Variants of an antibody Fv against a plant Defective in cullin neddylation protein

The target is a Defective in cullin neddylation protein from the flowering plant group Pentapetalae, possibly a single domain of it. The binding site spans helices and neighbouring loops, mixing hydrophobic side chains with charged ones.

Target sequence: MRKHYLSQFLSLFMLLSPFFPGSEEKQKSIDIESICQLLDLVLGSHFQAQVDYFNEYLKIQSDYKVINMDQWMGFYRFCNEISFPDFSNYDPELAWPLILDNFVEWMRAERT

Starting Fv: VH: QVQLVQSGAEVKKPGASVKVSCKASGYTSKNDLIHWVRQAPGQGLEWMGYIHFDNGYAKYNEKFRGKATMTSDTSASTAYMELSSLRSDDTAVYYCARSRLVINPMDYWGQGTTVTVSS VL: DIVMTQSPSTLSASVGDRVTITCKASQDVYYYLAWYQQKPGKAPKLLISDATSLQSGVPSRFSGSGSGTEFTLTISSLQPDDFATYFCQQYFYLLNTFGQGTKLEIK

Structure prediction before any mutation:
């Protein structure tokens, strides 16, 4: 088979590396400015629209000053599974991080 | 109704700079963007970038990074675009235009500001 | 980068003609396409949003169609006031792009 599996492995490695710079007992959190740059780097080529709008949301909201690993991985899963930009299959009753509920609400409210 | 009024025409020499203003009225949303669009003589529309009016965050078309600087003054309801190190090929009409942030077109436009760069 | 390509670049037509202008996106932009009209010496004016939705005050002879990567602007019966340049623009991606324009000239 092709290099597809190696590319997926490298993508997963890049996805996780910002949170594991070394041996760590606590999860690290990354500030909004840094996470926006990392989202562009890691996910921007595959999920350009989702990343661009999520980054804009992150820059205007005031509830979150940092992003943790669960929120980062949650956004990655969101990009892969959720219909964008209509969110027709988004269910807030499922175990999505709250920041994504808020992002979806923001996207819907701003589109009139 | 949103209304955008731009500063008047400018004639500049190469190497100078110019700062174009775009004053908004009827403007109330914190998520509105002010875009800057260039139109060289006889040419099409070229998107330069946008600025978040309320927080001053700007996103640039890479072609204009380092040439254009976008700022805003919320107390004056005015956005600015500064062009540095002017060259004759910077001669154009510069428009400001408003959109709402999330997947919206440019629904209100300023009247345009003609910048002429000649030796 | 997404590229928006309009055709034709120049179109000559007579009053009363039906005219069609096309716009092609290099990537899927769904329905998030606008059409602008620009008359000489004036700012662009938004005519159509979301591929098909006429803006308030736009005559019903204007219509838009298409989705995905191919879009059309149609003027069903050309009037003298319609002499202008027309631009398409996608707004699905935040890094906005315009088509190169179509100049509509009256014969």
């Amino acid at each position: 088979m092709r290099k597809h599996y190696l590319s997926q492995f490298l993508s997963l490695f890049m996805l996780l590396s910002p949170f594991f710079p070394g041996s760590e007992e606590k999860q690290k959190s990354i500030d909004i400015e840094s996470i926006c740059q990392l989202l562009d780097l890691v996910l921007g080529s595959h999920f350009q629209a989702q990343v661009d709008y999520f980054n804009e949301y992150l820059k205007i909201q005031s509830d979150y000053k940092v992003i943790n690993m669960d929120q980062w991985m949650g956004f990655y899963r969101f990009c892969n599974e959720i219909s964008f930009p209509d969110f027709s299959n988004y269910d807030p009753e499922l175990a999505w991080p709250l920041i994504l509920d808020n992002f979806v609400e923001w996207m819907r409210a701003e589109r009139t | 109704q949103v209304q955008l009024v731009q500063s008047g025409a400018e004639v500049k020499k190469p190497g100078a700079s110019v700062k174009v203003s775009c004053k908004a009225s009827g403007y109330t949303s914190k998520n509105d963007l002010i875009h800057w669009v260039r139109q060289a003589p006889g040419q099409g529309l070229e998107w330069m970038g946008y600025i978040h009016f309320d927080n001053g965050y700007a996103k640039y078309n890479e072609k204009f990074r380092g040439k254009a600087t976008m700022t805003s003054d919320t107390s004056a309801s005015t956005a600015y675009m500064e062009l540095s190190s002017l060259r004759s090929d910077d001669t154009a009409v510069y428009y400001c235009a408003r959109s709402r942030l999330v997947i919206n077109p440019m629904d209100y436009w300023g009247q345009g500001t003609t910048v002429t760069v000649s030796s | 980068d997404i590229v928006m390509t309009q055709s034709p670049s120049t179109l000559s037509a007579s009053v009363g003609d039906r005219v069609t202008i096309t716009c092609k996106a290099s990537q899927d932009v769904y329905y998030y396409l606008a059409w602008y009209q620009q008359k000489p010496g004036k700012a662009p004016k938004l005519l159509i949003s979301d591929a098909t939705s006429l803006q308030s005050g736009v005559p019903s002879r204007f219509s838009g169609s298409g989705s995905g990567t191919e879009f059309t602007l149609t003027i069903s019966s050309l009037q003298p006031d319609d002499f202008a340049t027309y631009f398409c623009q996608q707004y699905f991606y935040l890094l906005n792009t315009f088509g190169q324009g179509t100049k509509l000239e009256i014969k």

Every structure and contact here is computed rather than measured, as is every gain, loss or lack of change. Binder residues carry H: for the heavy chain or L: for the light chain, while target residues have no prefix. Numbering is sequential along each chain.

In the starting model, CDR-H3 lays H:Leu101, H:Val102 and H:Ile103 across a surface that includes Tyr53, Pro85 and Trp106. CDR-L3 adds H:Phe92 against Ala49, Phe84 and Pro85, and H:Leu94 against Asp52, Tyr53 and Glu56. CDR-H2 hydrogen bonds to Glu56 and Lys59, and salt bridges join H:Arg100 to Glu110 and L:Asp50 to Arg111. Each mutant is built on the current lead and compared with it.

The first mutant changes H:Ile103 to Leu in CDR-H3, and the predicted effect is positive. Leucine keeps the backbone hydrogen bonds to Tyr53 and Arg111 and the packing against Tyr53 and Pro85, and it also rests against Arg111. Moving the branch one carbon outward probably gives a better fit at the same volume. This mutant becomes the current lead.

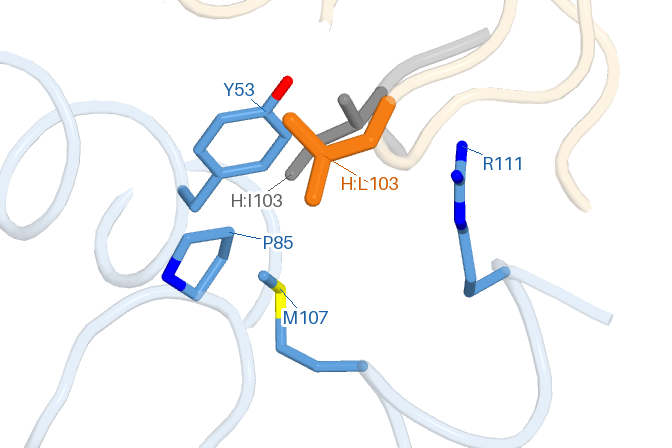
H:Ile103 to Leu, with the old side chain in gray, the new one in orange, and target residues Tyr53, Pro85, Met107 and Arg111 in blue. Each close-up shows one of several predicted models, with close polar atoms joined by dashes; the text follows the consensus of the predictions, so the two can differ.

H:Thr28 to Ile, in CDR-H1, is predicted to be neutral. Neither side chain makes a lasting contact with the target, which likely explains the indifference, although H:Tyr50 picks up packing against Glu56 elsewhere. Threonine stays.

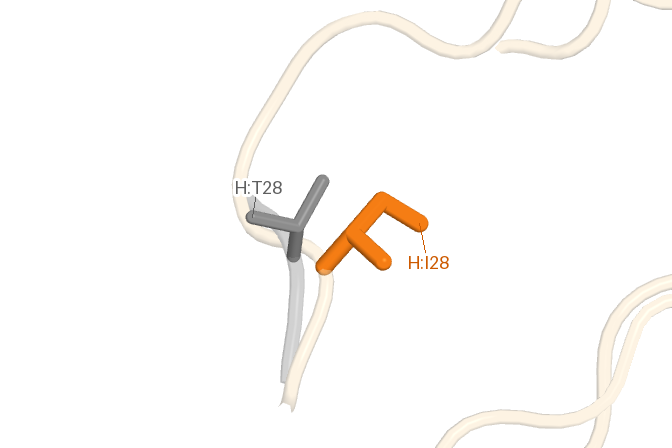
H:Thr28 to Ile, with no target residue near enough to be drawn.

Changing L:Tyr32 to Trp in CDR-L1 is strongly disfavored by the calculation. The tyrosine lies against Pro85 and Arg111, whereas the mutant cannot be placed reliably on the target. The larger indole may not fit beside these loop residues, and the edit is dropped.

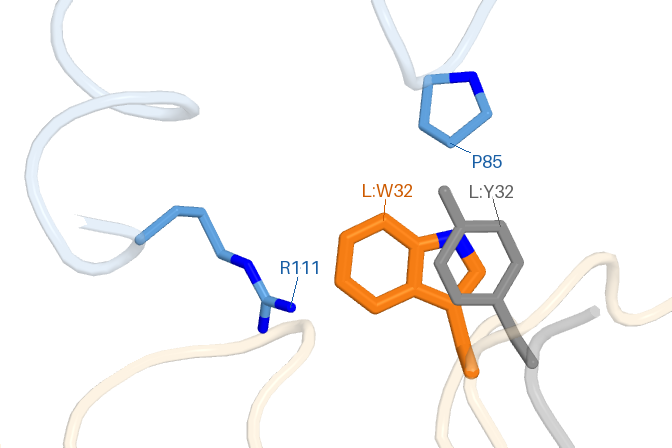
L:Tyr32 to Trp beside Pro85 and Arg111.

For L:Leu95 to Val, in CDR-L3, the predicted effect is negligible. Leucine only grazes Gln48, and the shorter valine has no persistent contact, so that touch seems to be worth little. The current lead is unchanged.

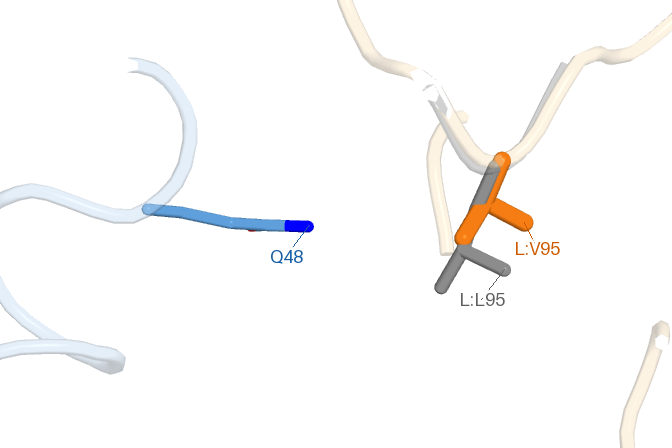
L:Leu95 to Val near Gln48.

H:Asn104 to Asp, in CDR-H3, is predicted to be strongly deleterious. Asparagine just brushes Glu110 and Arg111, yet with aspartate no dependable complex emerges. The shapes are nearly identical, so charge is the likely cause, perhaps through repulsion from Glu110. Asparagine is kept.

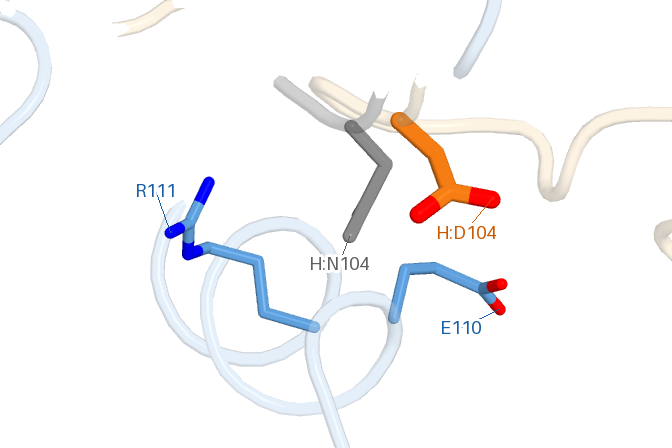
H:Asn104 to Asp with Glu110 and Arg111.

The next mutant takes L:Phe92 to Trp in CDR-L3, with a negative predicted effect. Tryptophan preserves the packing against Ala49, Phe84 and Pro85 and the backbone hydrogen bond to Tyr53, but the heavy chain contacts rearrange. H:Tyr50 gains packing against Glu56 and H:Asn55 engages Ile60, while H:Asn31 loses its hydrogen bond to Glu110, H:Leu101 leaves Glu56 and H:Val102 leaves Met107. The bigger ring may shift how the whole Fv sits. Phenylalanine stays.

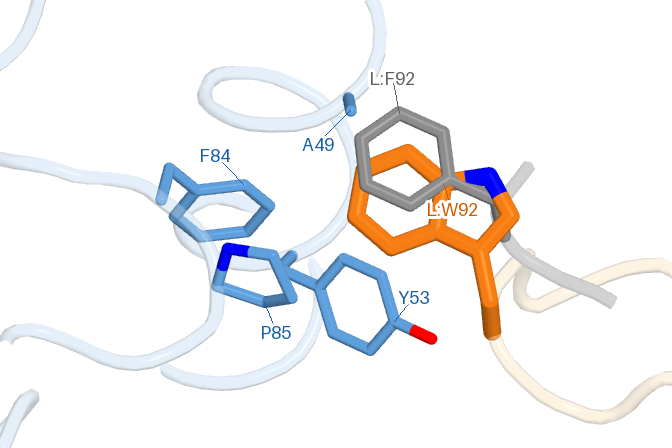
L:Phe92 to Trp among Ala49, Tyr53, Phe84 and Pro85.

L:Tyr32 to Phe is neither favored nor disfavored by the calculation. Both rings lie against Pro85 and Arg111. Taken with the tryptophan result, this suggests that ring size matters here and the hydroxyl does not. The current lead retains tyrosine.

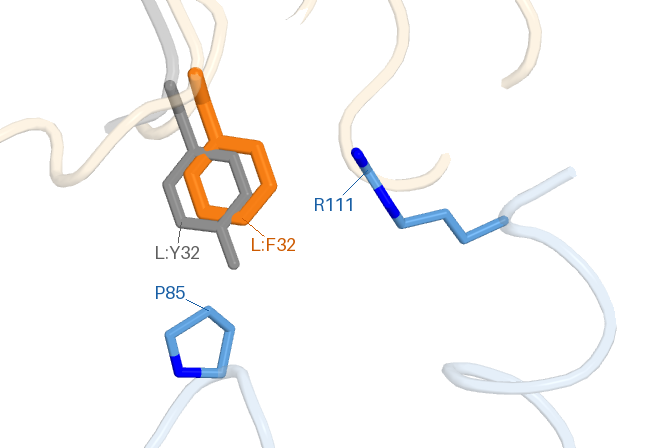
L:Tyr32 to Phe beside Pro85 and Arg111.

With L:Leu94 to Gln, in CDR-L3, the predicted effect is strongly negative. Leucine covers the helical surface formed by Asp52, Tyr53 and Glu56, and the mutant has no trustworthy binding mode. Despite the acids, this patch seems to suit a nonpolar partner for the tyrosine ring and the neighbouring methylenes, where an amide would be costly to bury. The edit is discarded.

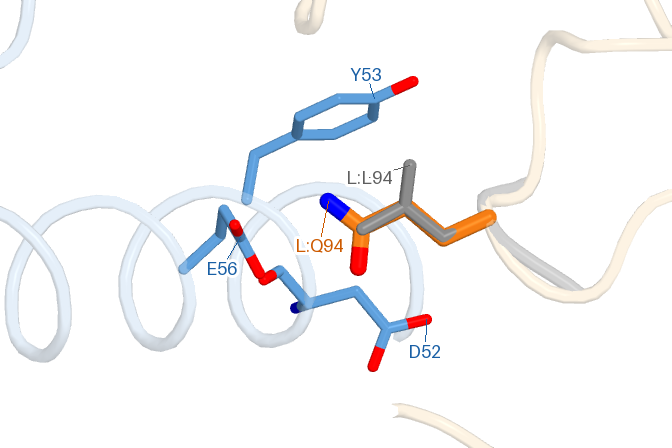
L:Leu94 to Gln with Asp52, Tyr53 and Glu56.

Back in CDR-H3, H:Leu103 to Tyr is predicted to be highly deleterious. Leucine fits among Tyr53, Pro85 and Arg111, while tyrosine leaves the placement of the Fv uncertain. A long, rigid ring probably overfills this space and may disturb the backbone hydrogen bonds. Leucine remains.

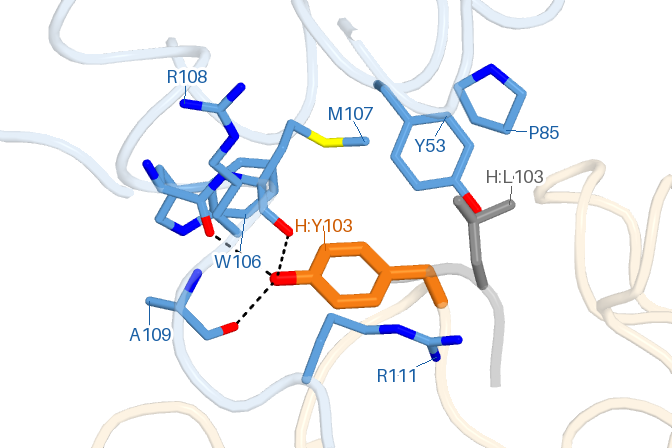
H:Leu103 to Tyr, with surrounding residues including Tyr53, Pro85, Trp106, Met107 and Arg111.

H:Tyr57 to Phe, in CDR-H2, is disfavored by the calculation. The ring still meets Lys59 but loses its hydrogen bond to that residue and its packing against Glu56. In CDR-H3, H:Leu101 trades Glu56 for Glu110, and H:Val102 comes away from Met107 and Glu110. This hydroxyl appears useful, unlike that of L:Tyr32, and it is retained.

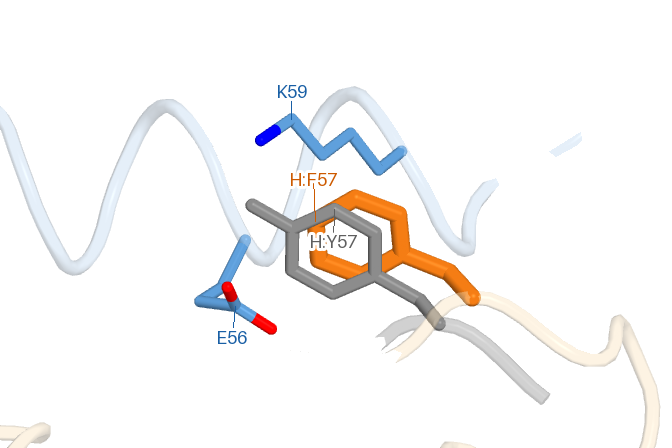
H:Tyr57 to Phe next to Glu56 and Lys59.

Changing L:Tyr91 to Ser in CDR-L3 has a negative predicted effect. Tyrosine has only glancing contact with Tyr53 and Arg111, and serine even adds a backbone hydrogen bond to Tyr53. However, packing is lost between H:Leu101 and Glu56, H:Val102 and Glu110, and H:Leu103 and Pro85. The ring may therefore act as a support for CDR-H3. The edit is not kept.

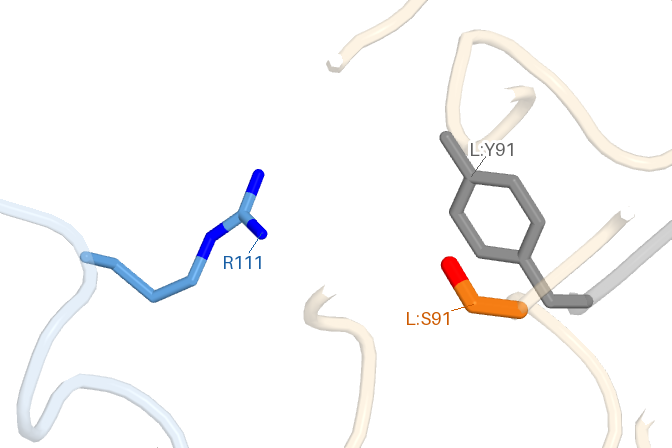
L:Tyr91 to Ser near Arg111.

H:Leu103 to Asp is heavily disfavored by the calculation. Leucine's contacts with Tyr53, Pro85 and Arg111 give way to a model too uncertain to interpret. Burying a carboxylate against tyrosine and proline rings presumably costs more than the nearby arginine could repay. The current lead stands.

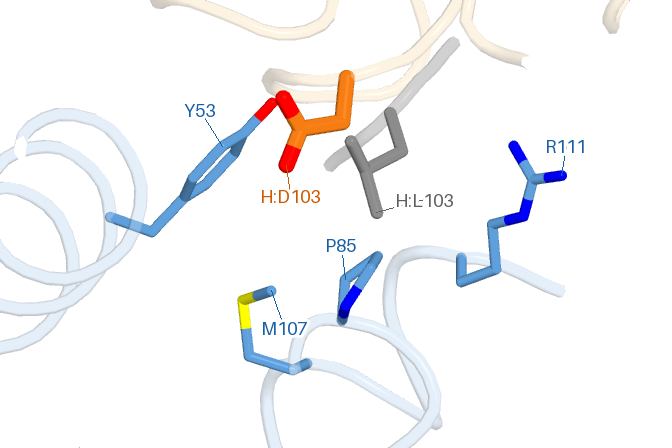
H:Leu103 to Asp, with the mutant superimposed on the earlier design's pose among Tyr53, Pro85, Met107 and Arg111.

L:Tyr93 to Ser, in CDR-L3, is predicted to be strongly beneficial. Tyrosine lies against Gln48 and Ala49, whereas serine merely skims Tyr53. On the heavy chain, H:Ser29 gains a hydrogen bond to Glu110, H:Tyr50 settles against Glu56 and H:Asn55 against Ile60. Meanwhile H:Leu101 releases Glu56, and H:Val102 releases Met107 and Glu110. Removing the ring may let the Fv seat more comfortably, though the contacts alone do not explain so large an effect. This mutant, which also carries H:Leu103, becomes the current lead.

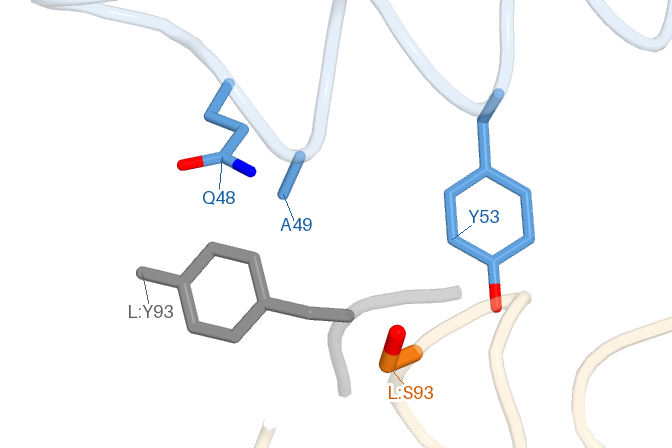
L:Tyr93 to Ser with Gln48, Ala49 and Tyr53.

For H:Arg100 to Asn, in CDR-H3, the predicted effect is negative. Both residues lean on Glu110, but the salt bridge is replaced by a hydrogen bond to the glutamate's backbone. A neutral amide apparently cannot make up for the charge pair, so arginine stays.

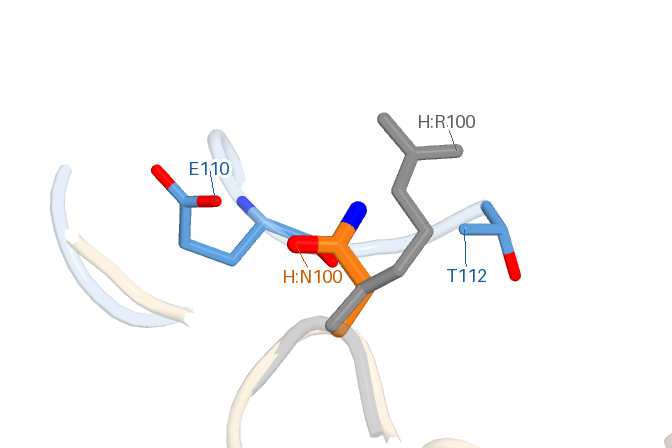
H:Arg100 to Asn beside Glu110 and Thr112.

H:Asn55 to Lys, in CDR-H2, is predicted to be deleterious. Lysine still touches Ile60 but lacks asparagine's hydrogen bond to its backbone. H:His52 also loses its hydrogen bond and packing with Glu56, although H:Tyr57 gains a hydrogen bond there. The short amide seems better matched to this helix than a long, flexible cation, and it is kept.

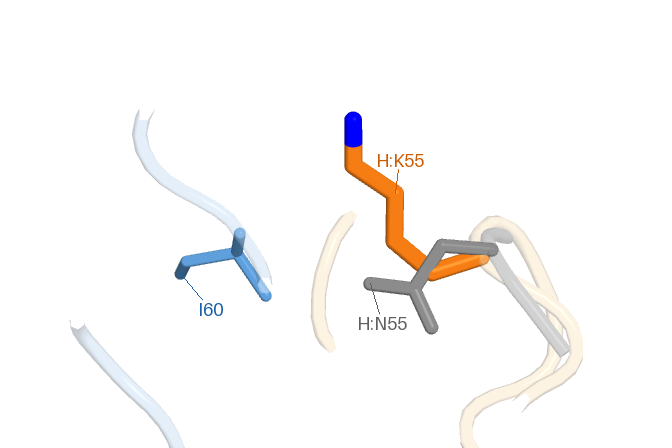
H:Asn55 to Lys near Ile60, with the previous binder superimposed on the new pose.

Taking H:Leu101 to His in CDR-H3 is favored by the calculation. Histidine keeps leucine's packing against Trp106 and Glu110, extends it to Ala109, and hydrogen bonds to the backbone of Trp106. A ring that can both pack and satisfy a backbone polar group plausibly suits this spot, where helix gives way to loop, even though H:Asn31 loses its hydrogen bond to Glu110. The edit joins the current lead.

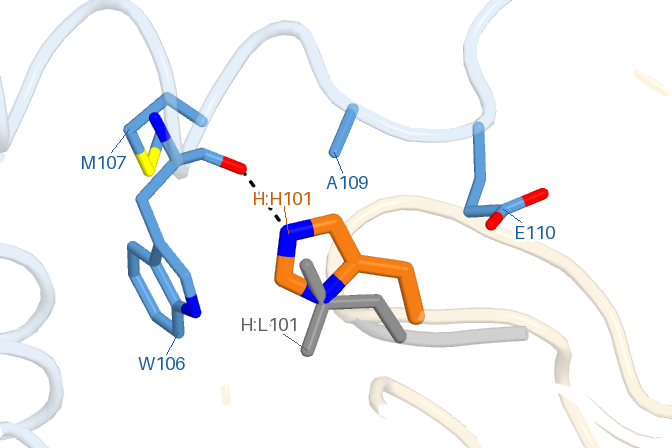
H:Leu101 to His among Trp106, Met107, Ala109 and Glu110.

On this background, L:Tyr32 to Phe is again predicted to be neutral. Either ring now rests on Pro85 alone, and the hydroxyl still appears dispensable. Tyrosine stays.

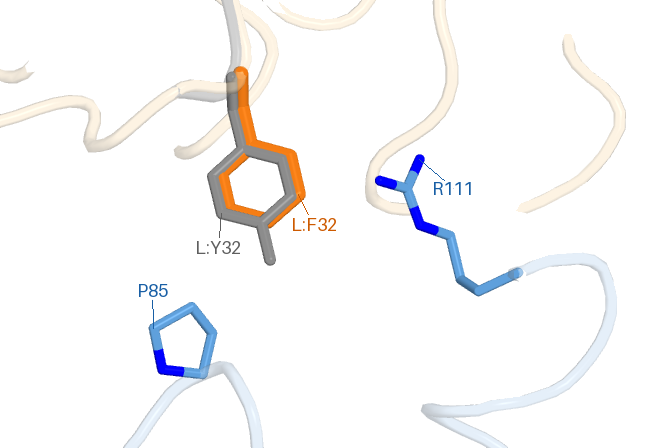
L:Tyr32 to Phe, shown with Pro85 and Arg111.

H:Lys59 to Asn, in CDR-H2, has no appreciable predicted effect. A salt bridge with Glu56 becomes a hydrogen bond to the same residue. Charge may matter less here than at H:Arg100 because other CDR-H2 side chains already hold Glu56. Lysine is retained.

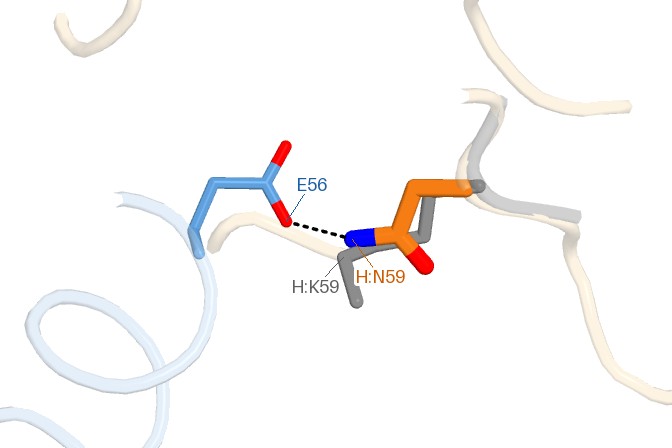
H:Lys59 to Asn next to Glu56.

The best design of the series combines H:Ile103 to Leu, L:Tyr93 to Ser and H:Leu101 to His. The calculation strongly favors it over the start, and its interface is modelled with confidence.

Final Fv: VH: QVQLVQSGAEVKKPGASVKVSCKASGYTSKNDLIHWVRQAPGQGLEWMGYIHFDNGYAKYNEKFRGKATMTSDTSASTAYMELSSLRSDDTAVYYCARSRHVLNPMDYWGQGTTVTVSS VL: DIVMTQSPSTLSASVGDRVTITCKASQDVYYYLAWYQQKPGKAPKLLISDATSLQSGVPSRFSGSGSGTEFTLTISSLQPDDFATYFCQQYFSLLNTFGQGTKLEIK

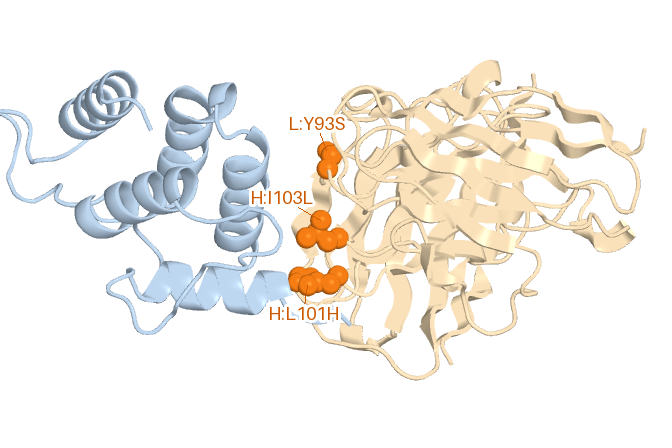
The whole final complex, with the target in pale blue, the binder in pale orange and the side chains that differ from the start as orange spheres.

Against this target, the predictions favor a closely fitted hydrophobic centre around Tyr53 and Pro85. It consists of the aliphatic H:Val102, H:Leu103 and L:Leu94, the ring of L:Phe92, and either tyrosine or phenylalanine at L:32. Beside it they prefer a small serine at L:93, the possibly supporting ring of L:Tyr91, and histidine at H:101 to reach the Trp106 backbone.

Polar contacts complete the modelled interface. H:Arg100 pairs with Glu110 and L:Asp50 with Arg111, though the latter pair is untested. H:Tyr50 and H:His52 hydrogen bond to Glu56, joined by either lysine or asparagine at H:59, while H:Asn55 and H:Tyr57 are the preferred residues near Ile60. The predictions argue against oversized rings at L:32, L:92 and H:103, polar replacements for H:Leu103 and L:Leu94, and an acid at H:104. They also disfavor lysine at H:55 and giving up either the hydroxyl of H:Tyr57 or the salt bridge of H:Arg100.